# Editing an antibody against a bacterial S4 domain protein

The target is a bacterial protein containing an S4 domain, a compact RNA-binding fold.

Target sequence: MRLDLFLKTSRLVKQRSLAKRACDGGRVKVGGRAAKASHHVHPGERLRIAYPTKVVEVEVVEVPEGNVSRARARELYRVLSEERVDEFWPDRAR

The binder is an antibody Fv, made of a heavy and a light variable domain.

Starting sequences: VH: EVQLQQSGAELVRAGSSVKMSCKASGYTFTSYGMNWVKQRPGQGLEWIGYINPKSGNAKYNEKFKGKTTLTVDKSSSTAYMQLRSLTSEDSAVYFCARNTDGVPDFGLAYWGQGTTLTVSS VL: DISMTQGTSSLSARLGDRVTISCRASQDIEGFLNWYQQKPDGTVSLLIYYADDLESGVPSRFSGSGSGTDYSLTISTLEQEDIATYFCQQDYGFPETFGGGTKLEIK

Computed backbone of the complex, before any changes:
């Protein structure tokens, strides 16, 4: 599953277009490196997602074959950490 | 089950300091940030700040920076908030609250019962 | 700071009514909005996070909607236990801020 679709399917980002823009803007890292929206996600990978006021790190638990329920979406990853930051989503420069 | 148990009500004199506690249970303490929220009588809620229990790093609403200090004790799964130079404006109920397990984990899903602070002149 | 305005500080409705509580942000907050319920005993609970996501264990009569600056909490069929004060909160900008609250009463 592509990274942008996984972010949307897992509800870590509400829309696939926003997920793609976040990846293109360098706000999503896989294994410590900025990842393209086309990156294929695998169980055990660590995703770092920079939201407007928080950075969240998750571990991918399961990659589904398609859409899932809201409750099921929460089971696709495990939260490893969160950190409040003084950053904006999107980029400060706009 | 996630529980946040706060310390009891405090009656203190203006100009002094107070330290209140929030003991967490039912989850991995270091995996979720701890937030603190103020509610003055008959008023709304104010976010005070946040502490990452793993790193000990805290972020403060600028309004409370210099008034408050957030700390944790990992061994007892307890978060603390100290308020200094107390005035009548500090009389309020103070809540600790933990973020949701959900997506994204911004919302405050679990709340303590609150600690009532009364500052006397 | 991003200010959050709840246009109504107090609301009365009958059991079974559809109730809508509004919240407006001083700027676009991109759906980073949560709803809380505070019962008369002071107990606070999360109802809705991220504009429209229902927290686990919250009755399905609660729903959230909105985008940009304008958001709403809806109770489809008002129940006696829904007597409470409802707060919106943004966590898009630093610091997080709450609306002034809407006290819901049954008439």
């Amino acid at each position: 599953m592509r990274l942008d679709l996984f972010l949307k399917t897992s509800r870590l980002v509400k829309q696939r277009s926003l997920a793609k823009r976040a990846c293109d803007g360098g706000r999503v890292k896989v294994g410590g490196r900025a990842a393209k929206a086309s990156h294929h996600v695998h169980p055990g990978e660590r995703l770092r997602i920079a939201y407007p006021t928080k950075v969240v790190e998750v571990e991918v638990v399961e990659v589904p074959e398609g859409n899932v329920s809201r409750a099921r979406a929460r089971e696709l990853y495990r939260v490893l950490s969160e950190e409040r930051v003084d950053e904006f989503w999107p980029d400060r420069a706009r | 089950e996630v529980q946040l148990q706060q310390s009891g009500a405090e009656l203190v004199r203006a100009g002094s300091s107070v330290k209140m506690s929030c003991k967490a249970s039912g989850y991995t303490f270091t995996s979720y940030g701890m937030n603190w929220v103020k509610q003055r009588p008959g008023q709304g809620l104010e976010w005070i700040g946040y502490i990452n229990p793993k790193s000990g790093n805290a972020k403060y609403n600028e309004k409370f920076k210099g008034k408050t200090t957030l700390t944790v004790d990992k061994s007892s799964s307890t978060a603390y908030m100290q308020l200094r130079s107390l005035t009548s404006e500090d009389s309020a109920v103070y809540f600790c609250a933990r973020n949701t397990d959900g997506v994204p984990d911004f919302g405050l899903a679990y709340w303590g019962q609150g600690t009532t602070l009364t500052v006397s002149s | 700071d991003i200010s959050m305005t709840q246009g109504t500080s107090s609301l009365s409705a009958r059991l079974g009514d559809r109730v809508t509580i509004s919240c407006r942000a001083s700027q676009d907050i991109e759906g980073f909005l949560n709803w809380y319920q505070q019962k008369p005993d002071g107990t606070v609970s999360l109802l809705i996070y991220y504009a429209d996501d229902l927290e686990s264990g919250v009755p399905s009569r609660f729903s959230g909607s909105g985008s940009g600056t304008d958001y709403s909490l809806t109770i489809s069929t008002l129940e006696q236990e829904d007597i409470a004060t409802y707060f919106c909160q943004q966590d898009y900008g630093f610091p997080e801020t709450f609306g002034g609250g809407t006290k819901l009463e049954i008439k």

The site combines a basic patch (R11, K14, R70 and R74), a largely nonpolar surface around Y51, P52 and Y77, and a charged strand carrying E82, E83 and R84. At the start, light CDR-L2 faces the basic patch, heavy CDR-H3 lies against Y51 and Y77, and heavy CDR-H2 and light CDR-L3 meet the strand.

Every structure and outcome here is computed rather than measured. Numbering is sequential along each chain, not by an antibody scheme. Binder residues are labelled heavy or light, and unlabelled residues belong to the target. Each design is made from, and compared with, the best one so far, called the parent.

## Light P to V at position 95

Light P95, in CDR-L3, has no steady contact with the target. For valine in its place, the predicted effect is favorable, and this design becomes the parent.

The valine makes no steady contact either, but neighboring light F94 gains a backbone hydrogen bond to R84, and heavy D105 now packs on K54. Light D53 stops packing on R70. Removing proline's ring may let the loop settle better against the strand.

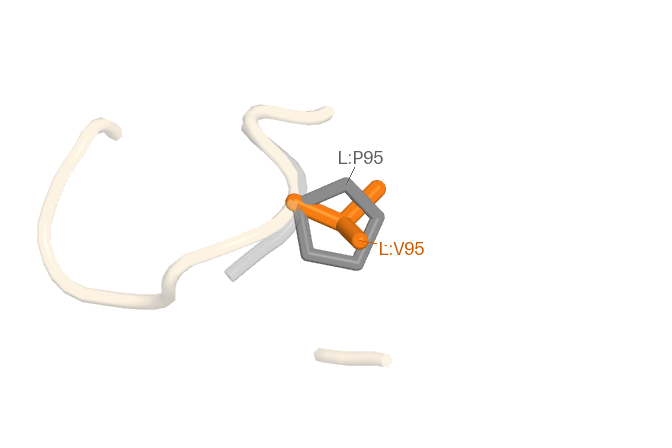
Light P to V at position 95, with the old binder laid onto the new pose and no target residue near enough to draw; close-ups show old side chains in gray, new ones in orange and target residues in blue. Throughout, dashed lines are the polar contacts of just the one model drawn; only those that persist from model to model count as bonds in the text.

## Heavy G to N at position 33, heavy V to I at position 103, light E to D at position 30

Heavy G33 in CDR-H1 has no steady contact, heavy V103 in CDR-H3 packs against L12, Y77 and V79, and light E30 in CDR-L1 rests on L18. Together, the edits are predicted to weaken binding greatly, so the parent stays.

No reliable pose emerges. Larger side chains at the heavy positions could crowd the interface, but the edits cannot be judged separately.

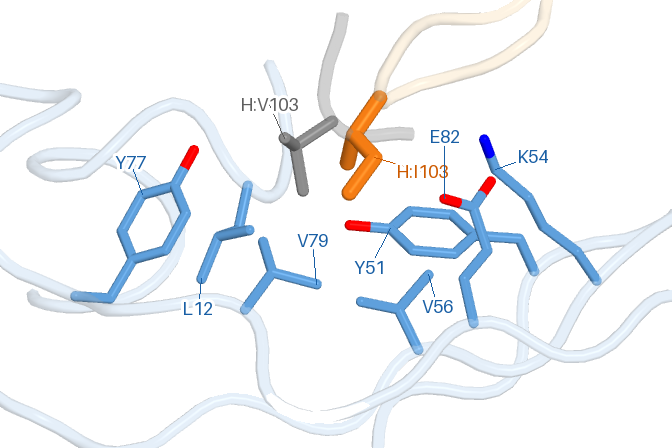
Heavy V to I at position 103, with target L12, Y51, Y77 and V79 among the residues drawn.

## Light E to D at position 30, F to D at position 32, V to P at position 95

In CDR-L1, light E30 touches L18 and light F32 packs on Y51 and P52. Light V95 has no steady contact and here returns to proline. Computed target engagement falls far below the parent's, and the edits are dropped.

The complex cannot be placed with confidence. Losing aromatic packing and undoing the earlier edit could both matter.

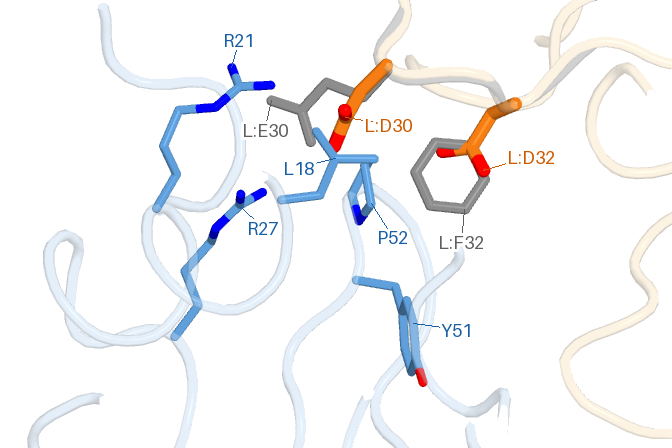
Light E to D at position 30 and F to D at position 32, laid onto the parent's pose near target L18, R21, R27, Y51 and P52.

## Light E to S at position 96

Light E96, in CDR-L3, forms a salt bridge with R84. The serine variant is predicted to perform worse than the parent and is not kept.

Short, neutral serine only grazes R84. The pose shifts, and although heavy Y50 gains contacts with E82 and E83, heavy D105 loses its salt bridge with K54. Glutamate's reach and charge probably help anchor this side of the interface.

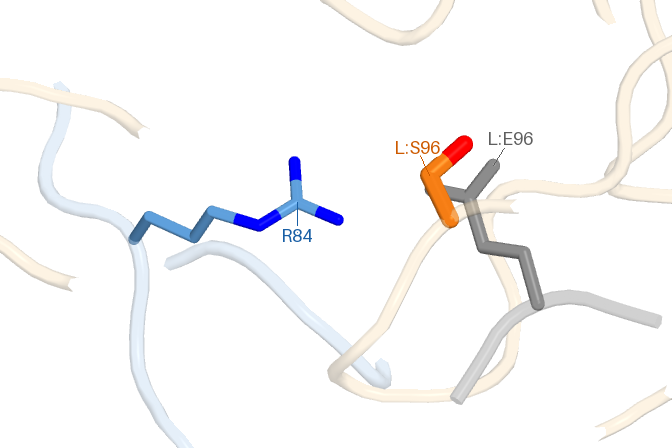
Light E to S at position 96, beside target R84.

## Heavy P to M at position 104

Heavy P104, in CDR-H3, packs against Y51. Modelling estimates that methionine here sharply diminishes binding, so the parent stands.

There is no dependable pose to inspect. Proline restricts the backbone, and a long, flexible replacement may cost the loop its shape.

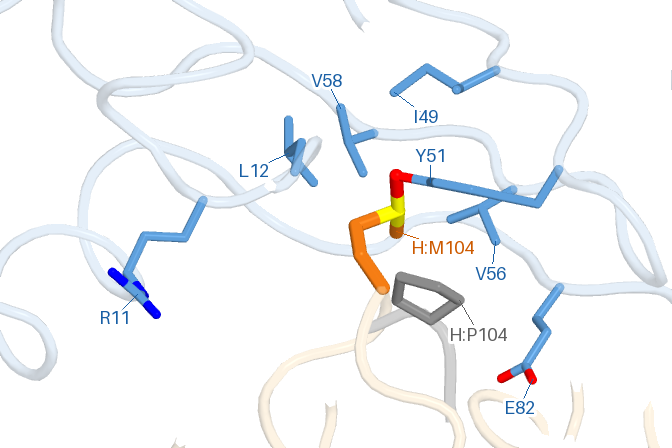
Heavy P to M at position 104, with nearby target residues including L12, Y51 and V56.

## Light F to Y at position 32

Light F32 lies against Y51 and P52, and tyrosine adds a hydroxyl to its ring. The predicted effect is unfavorable, and the edit is set aside.

The tyrosine keeps P52 but loses Y51. In the shifted pose, heavy V103 picks up Y51 and V56, while heavy D105 loses backbone hydrogen bonds to K54 and E82. The hydroxyl may fit poorly where the plain ring sat.

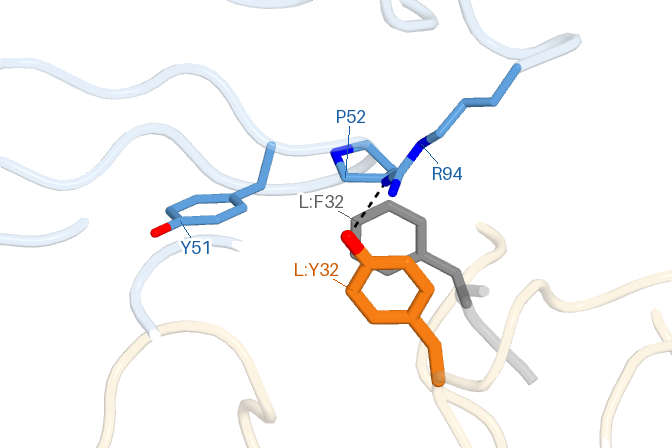
Light F to Y at position 32, near target Y51, P52 and R94.

## Light D to S at position 91

Light D91, in CDR-L3, only brushes T53. Changing it to serine weakens predicted binding, and the parent is retained.

Serine brushes T53 too, but the pose moves. Heavy N99 gains a hydrogen bond to E82, while heavy D105 loses its backbone bond to that residue. The local contacts explain little, though a negative charge may suit this generally basic target.

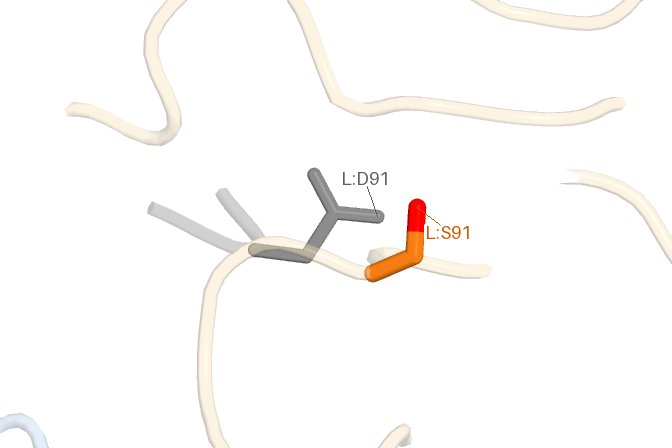
Light D to S at position 91, with no target residue close enough to draw.

## Heavy Y to R at position 32

Heavy Y32, in CDR-H1, has no steady target contact. With arginine here, modelled engagement improves, and this design becomes the parent.

The arginine forms a salt bridge with E82, and heavy D101 gains a backbone hydrogen bond to R74. Some packing is lost, including light E30 on L18. A long, positive side chain reaching the acidic part of the strand is the likely benefit.

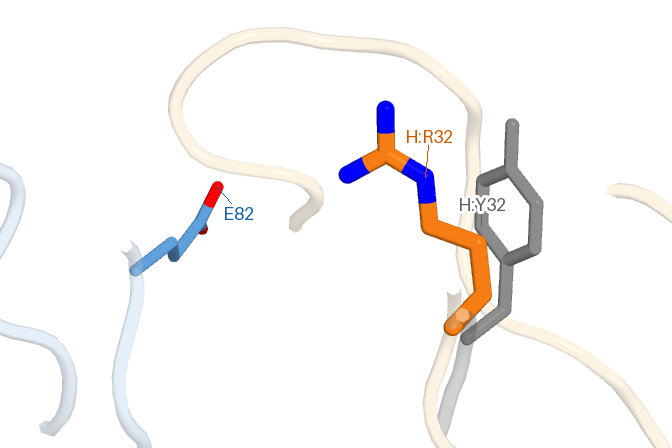
Heavy Y to R at position 32, beside target E82.

## Heavy P to L at position 104

Heavy P104 still packs on Y51. The leucine variant is expected to perform far worse than the parent and is discarded.

Leucine touches both L12 and Y51, but the pose shifts, breaking the heavy D105 salt bridge with K54 and the heavy D101 bond to R74. Taken with methionine, this suggests that proline's shape matters more than added hydrophobic surface.

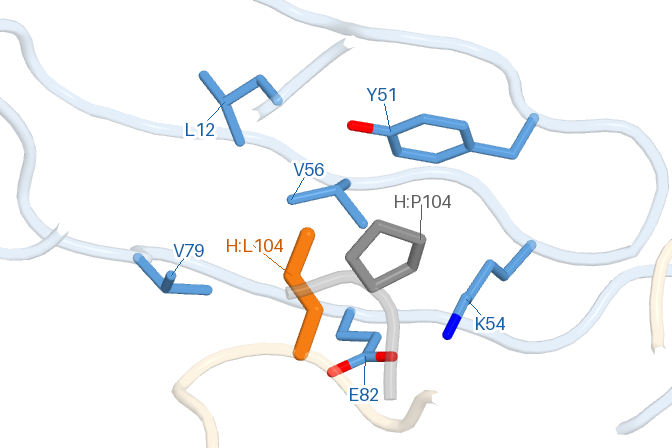
Heavy P to L at position 104, with surrounding target residues including L12, Y51 and K54.

## Light E to D at position 30

In this parent, light E30 makes only glancing contact with R27. Shortening it to aspartate is estimated to diminish binding, so glutamate stays.

Aspartate packs on L18 and forms a salt bridge with R21. These apparent gains leave the result unexplained.

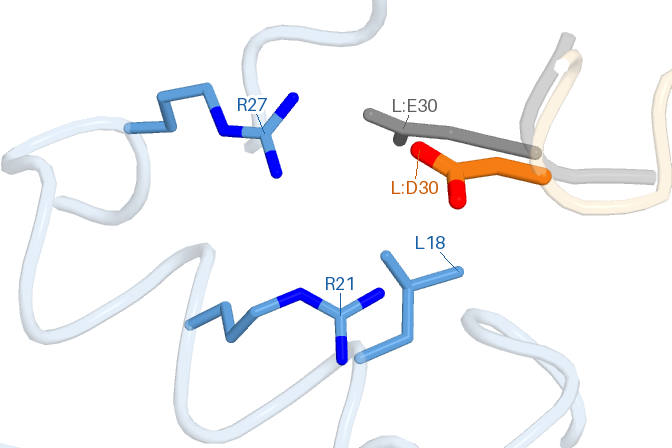
Light E to D at position 30, near target L18, R21 and R27.

## Light Y to R at position 92

Light Y92, in CDR-L3, packs on P52 and the target's R92, and its backbone hydrogen-bonds to the latter. For arginine here, the prediction is strongly unfavorable, and the parent is unchanged.

The new side chain keeps P52 and pairs with E87, but gives up the hold on target R92. The pose shifts, and heavy R32 loses its salt bridge with E82. A neutral ring probably makes a better neighbor for the target's arginine than another positive charge does.

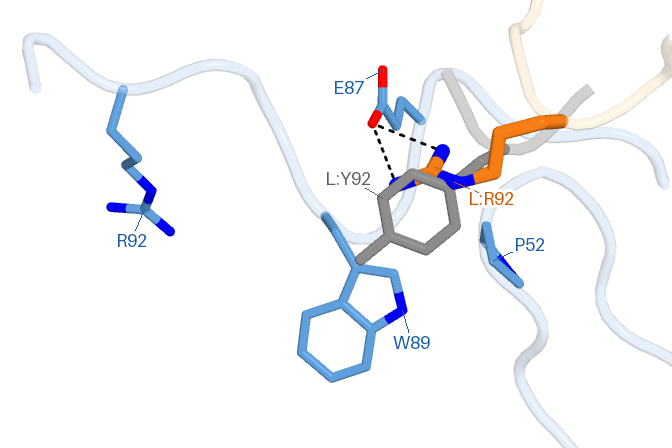
Light Y to R at position 92, near target P52, E87, W89 and R92.

## Light D to E at position 53

Light D53, in CDR-L2, forms salt bridges with K14 and R70. Lengthening it to glutamate greatly weakens predicted binding, and the edit is not carried forward.

Glutamate keeps those bridges and also reaches R11, while light Y92 gains a hydrogen bond to target R92. The contacts do not account for the drop, a reminder that extra salt bridges need not mean a better design.

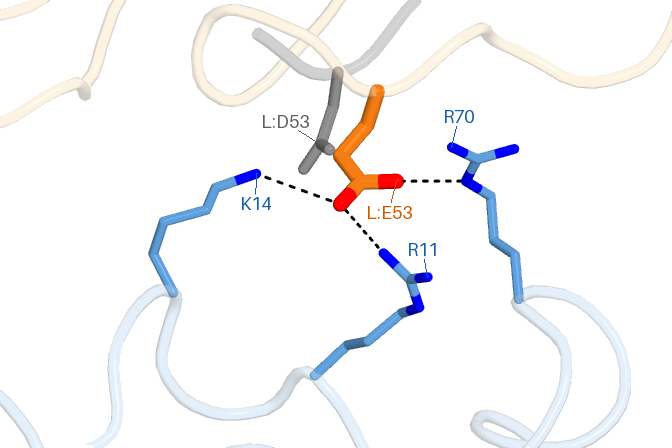
Light D to E at position 53, facing target R11, K14 and R70.

## Heavy N to S at position 99

Heavy N99, at the start of CDR-H3, makes marginal contact with K54. With serine, computed engagement is much reduced, so the parent remains.

Serine merely skims K54 and E82. Heavy V103 gains a backbone hydrogen bond to Y77, but those from heavy D101 to R74 and heavy D105 to E82 disappear. In this pose, asparagine may support the loop's arrangement.

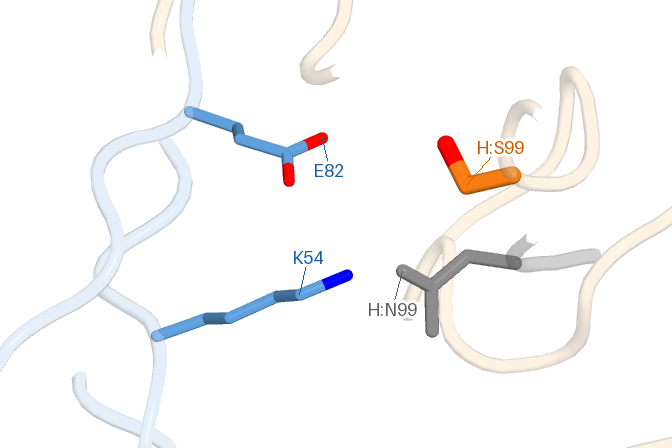
Heavy N to S at position 99, near target K54 and E82.

## Heavy N to T at position 99

The same asparagine, at the fringe of K54, becomes the branched threonine. This variant is predicted to perform far worse than the parent and is dropped.

Threonine has no steady target contact. As with serine, heavy V103 gains its bond to Y77 and heavy D105 loses its bond to E82, which points to an indirect effect through the loop.

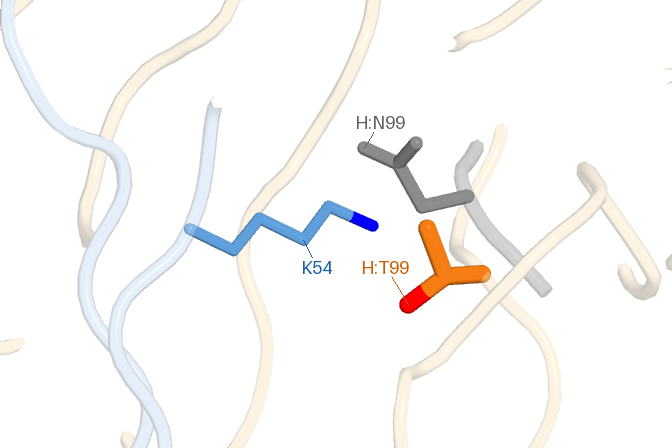
Heavy N to T at position 99, near target K54.

## Heavy T to K at position 30, heavy N to S at position 99, light Y to R at position 92

Heavy T30 in CDR-H1 has no steady contact, heavy N99 grazes K54, and light Y92 holds P52 and target R92. The combination is estimated to diminish binding severely and is not kept.

In a shifted pose, heavy K30 brushes L80 and heavy S99 hydrogen-bonds to E82, but heavy R32 loses its salt bridge. Light R92 sits near target R92, where repulsion may contribute, although no edit can be blamed alone.

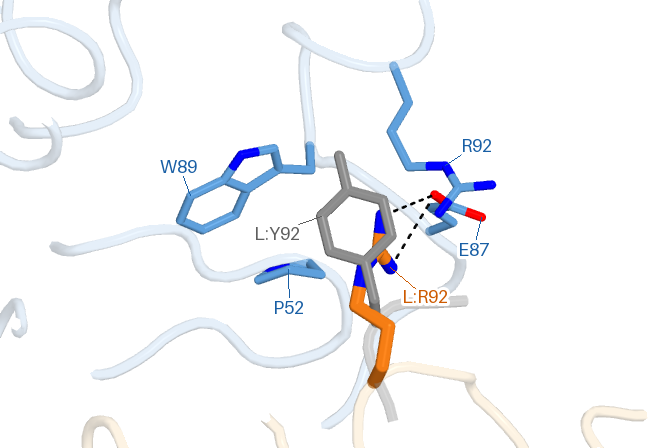
Light Y to R at position 92 in the combined design, with target P52, E87, W89 and R92.

## Light Y to P at position 50

Light Y50, in CDR-L2, packs on K14 and bonds to it through its backbone. Proline's predicted effect is unfavorable, so tyrosine stays.

Proline hardly reaches K14. Light D52 loses its salt bridge with K14, and light D53 loses its bridge with R70. Removing the aromatic ring and constraining the backbone probably loosens the loop's fit to the basic patch.

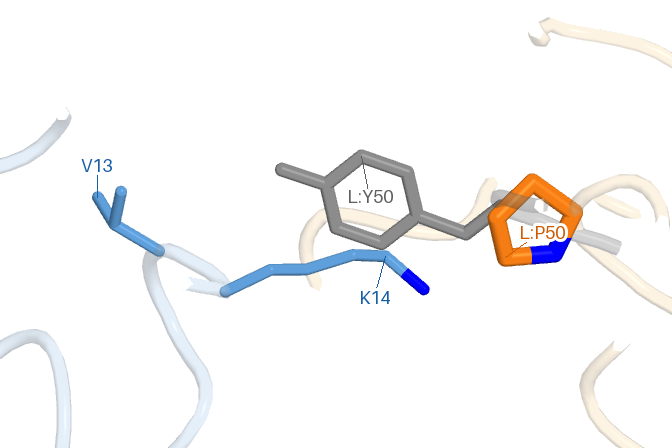
Light Y to P at position 50, beside target V13 and K14.

## Heavy P to F at position 104, light F to N at position 32, light D to E at position 53

Heavy P104 and light F32 both pack on Y51, the latter also on P52, while light D53 pairs with K14 and R70. These edits are predicted to weaken binding substantially, and the parent holds.

The pose shifts. Heavy F104 packs on Y51, A93 and R94, light N32 hydrogen-bonds to R94, and light E53 keeps only R70. Heavy R32 loses its bridge to E82. The outcome fits the earlier results at heavy 104 and light 53, without isolating a cause.

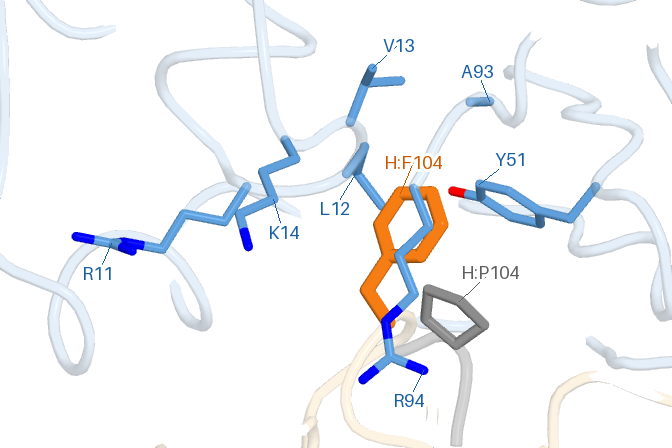
Heavy P to F at position 104, with nearby target residues including Y51, A93 and R94.

## Heavy N to S at position 99, light G to N at position 31, light F to D at position 32

Heavy N99 grazes K54, light G31 in CDR-L1 has no steady contact, and light F32 packs on Y51 and P52. Modelled engagement improves over the parent, and all these edits are carried forward.

The pose shifts, with light D32 forming salt bridges to target R92 and R94. Heavy S99 and heavy Y50 hydrogen-bond to E82, heavy R32 adds packing on V79, and light N31 has no steady contact. Heavy V103 stops packing on Y77 and V79.

Heavy S99 fared poorly alone, and both it and light D32 fared poorly in other combinations. The gain therefore seems to depend on this combination and its pose, and no single edit earns the credit.

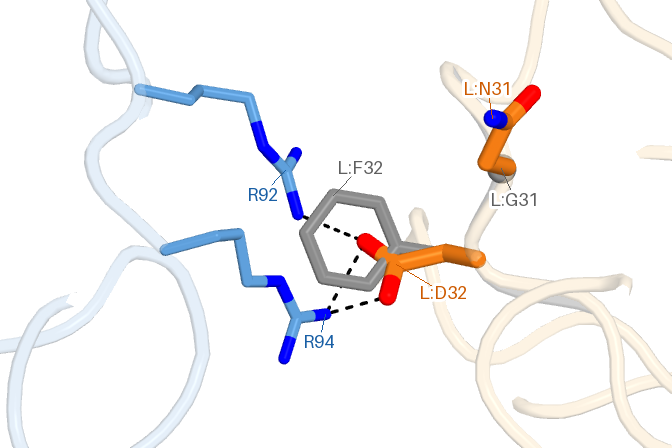
Light F to D at position 32 and G to N at position 31, with the old binder laid onto the new pose near target R92 and R94.

## The resulting design

This last design is the best overall, carrying heavy R32 and S99 with light N31, D32 and V95.

Final sequences: VH: EVQLQQSGAELVRAGSSVKMSCKASGYTFTSRGMNWVKQRPGQGLEWIGYINPKSGNAKYNEKFKGKTTLTVDKSSSTAYMQLRSLTSEDSAVYFCARSTDGVPDFGLAYWGQGTTLTVSS VL: DISMTQGTSSLSARLGDRVTISCRASQDIENDLNWYQQKPDGTVSLLIYYADDLESGVPSRFSGSGSGTDYSLTISTLEQEDIATYFCQQDYGFVETFGGGTKLEIK

It is predicted to bind far better than the starting design, though confidence in its interface is only moderate.

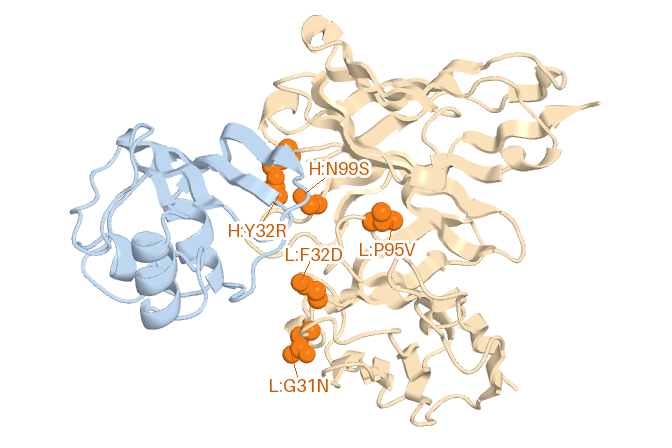
The whole final complex, with the target in pale blue, the binder in pale orange and side chains that differ from the start as orange spheres.

## What this target wants from a binder

Along the E82 to R84 strand, the predictions favor complementary charges and hydrogen bonds. Heavy R32, Y50 and S99 meet E82, and heavy N52 and K59 meet E83. Acidic light D91 and E96 pair with R84, which light F94 also holds, with valine preferred to proline next door at light 95.

Around L12, Y51 and V56, they favor the nonpolar heavy V103, P104 and F106, with proline preferred to every larger residue tried. At K14, they favor aromatic light Y50 and the short acids light D53 and heavy D105. Near the target's C-terminus, light Y92 packs on R92, while light D32 pairs with R92 and R94, a benefit seen only alongside heavy S99 and light N31.

The predictions argue against a positive charge at light 92, proline at light 50, tyrosine at light 32, and serine in place of the acids at light 91 and 96. They also disfavor swapping acid lengths at light 30 or 53, and changing heavy N99 to serine or threonine on its own. Added contacts often accompany a worse prediction, so each edit is best judged by its effect on the whole interface.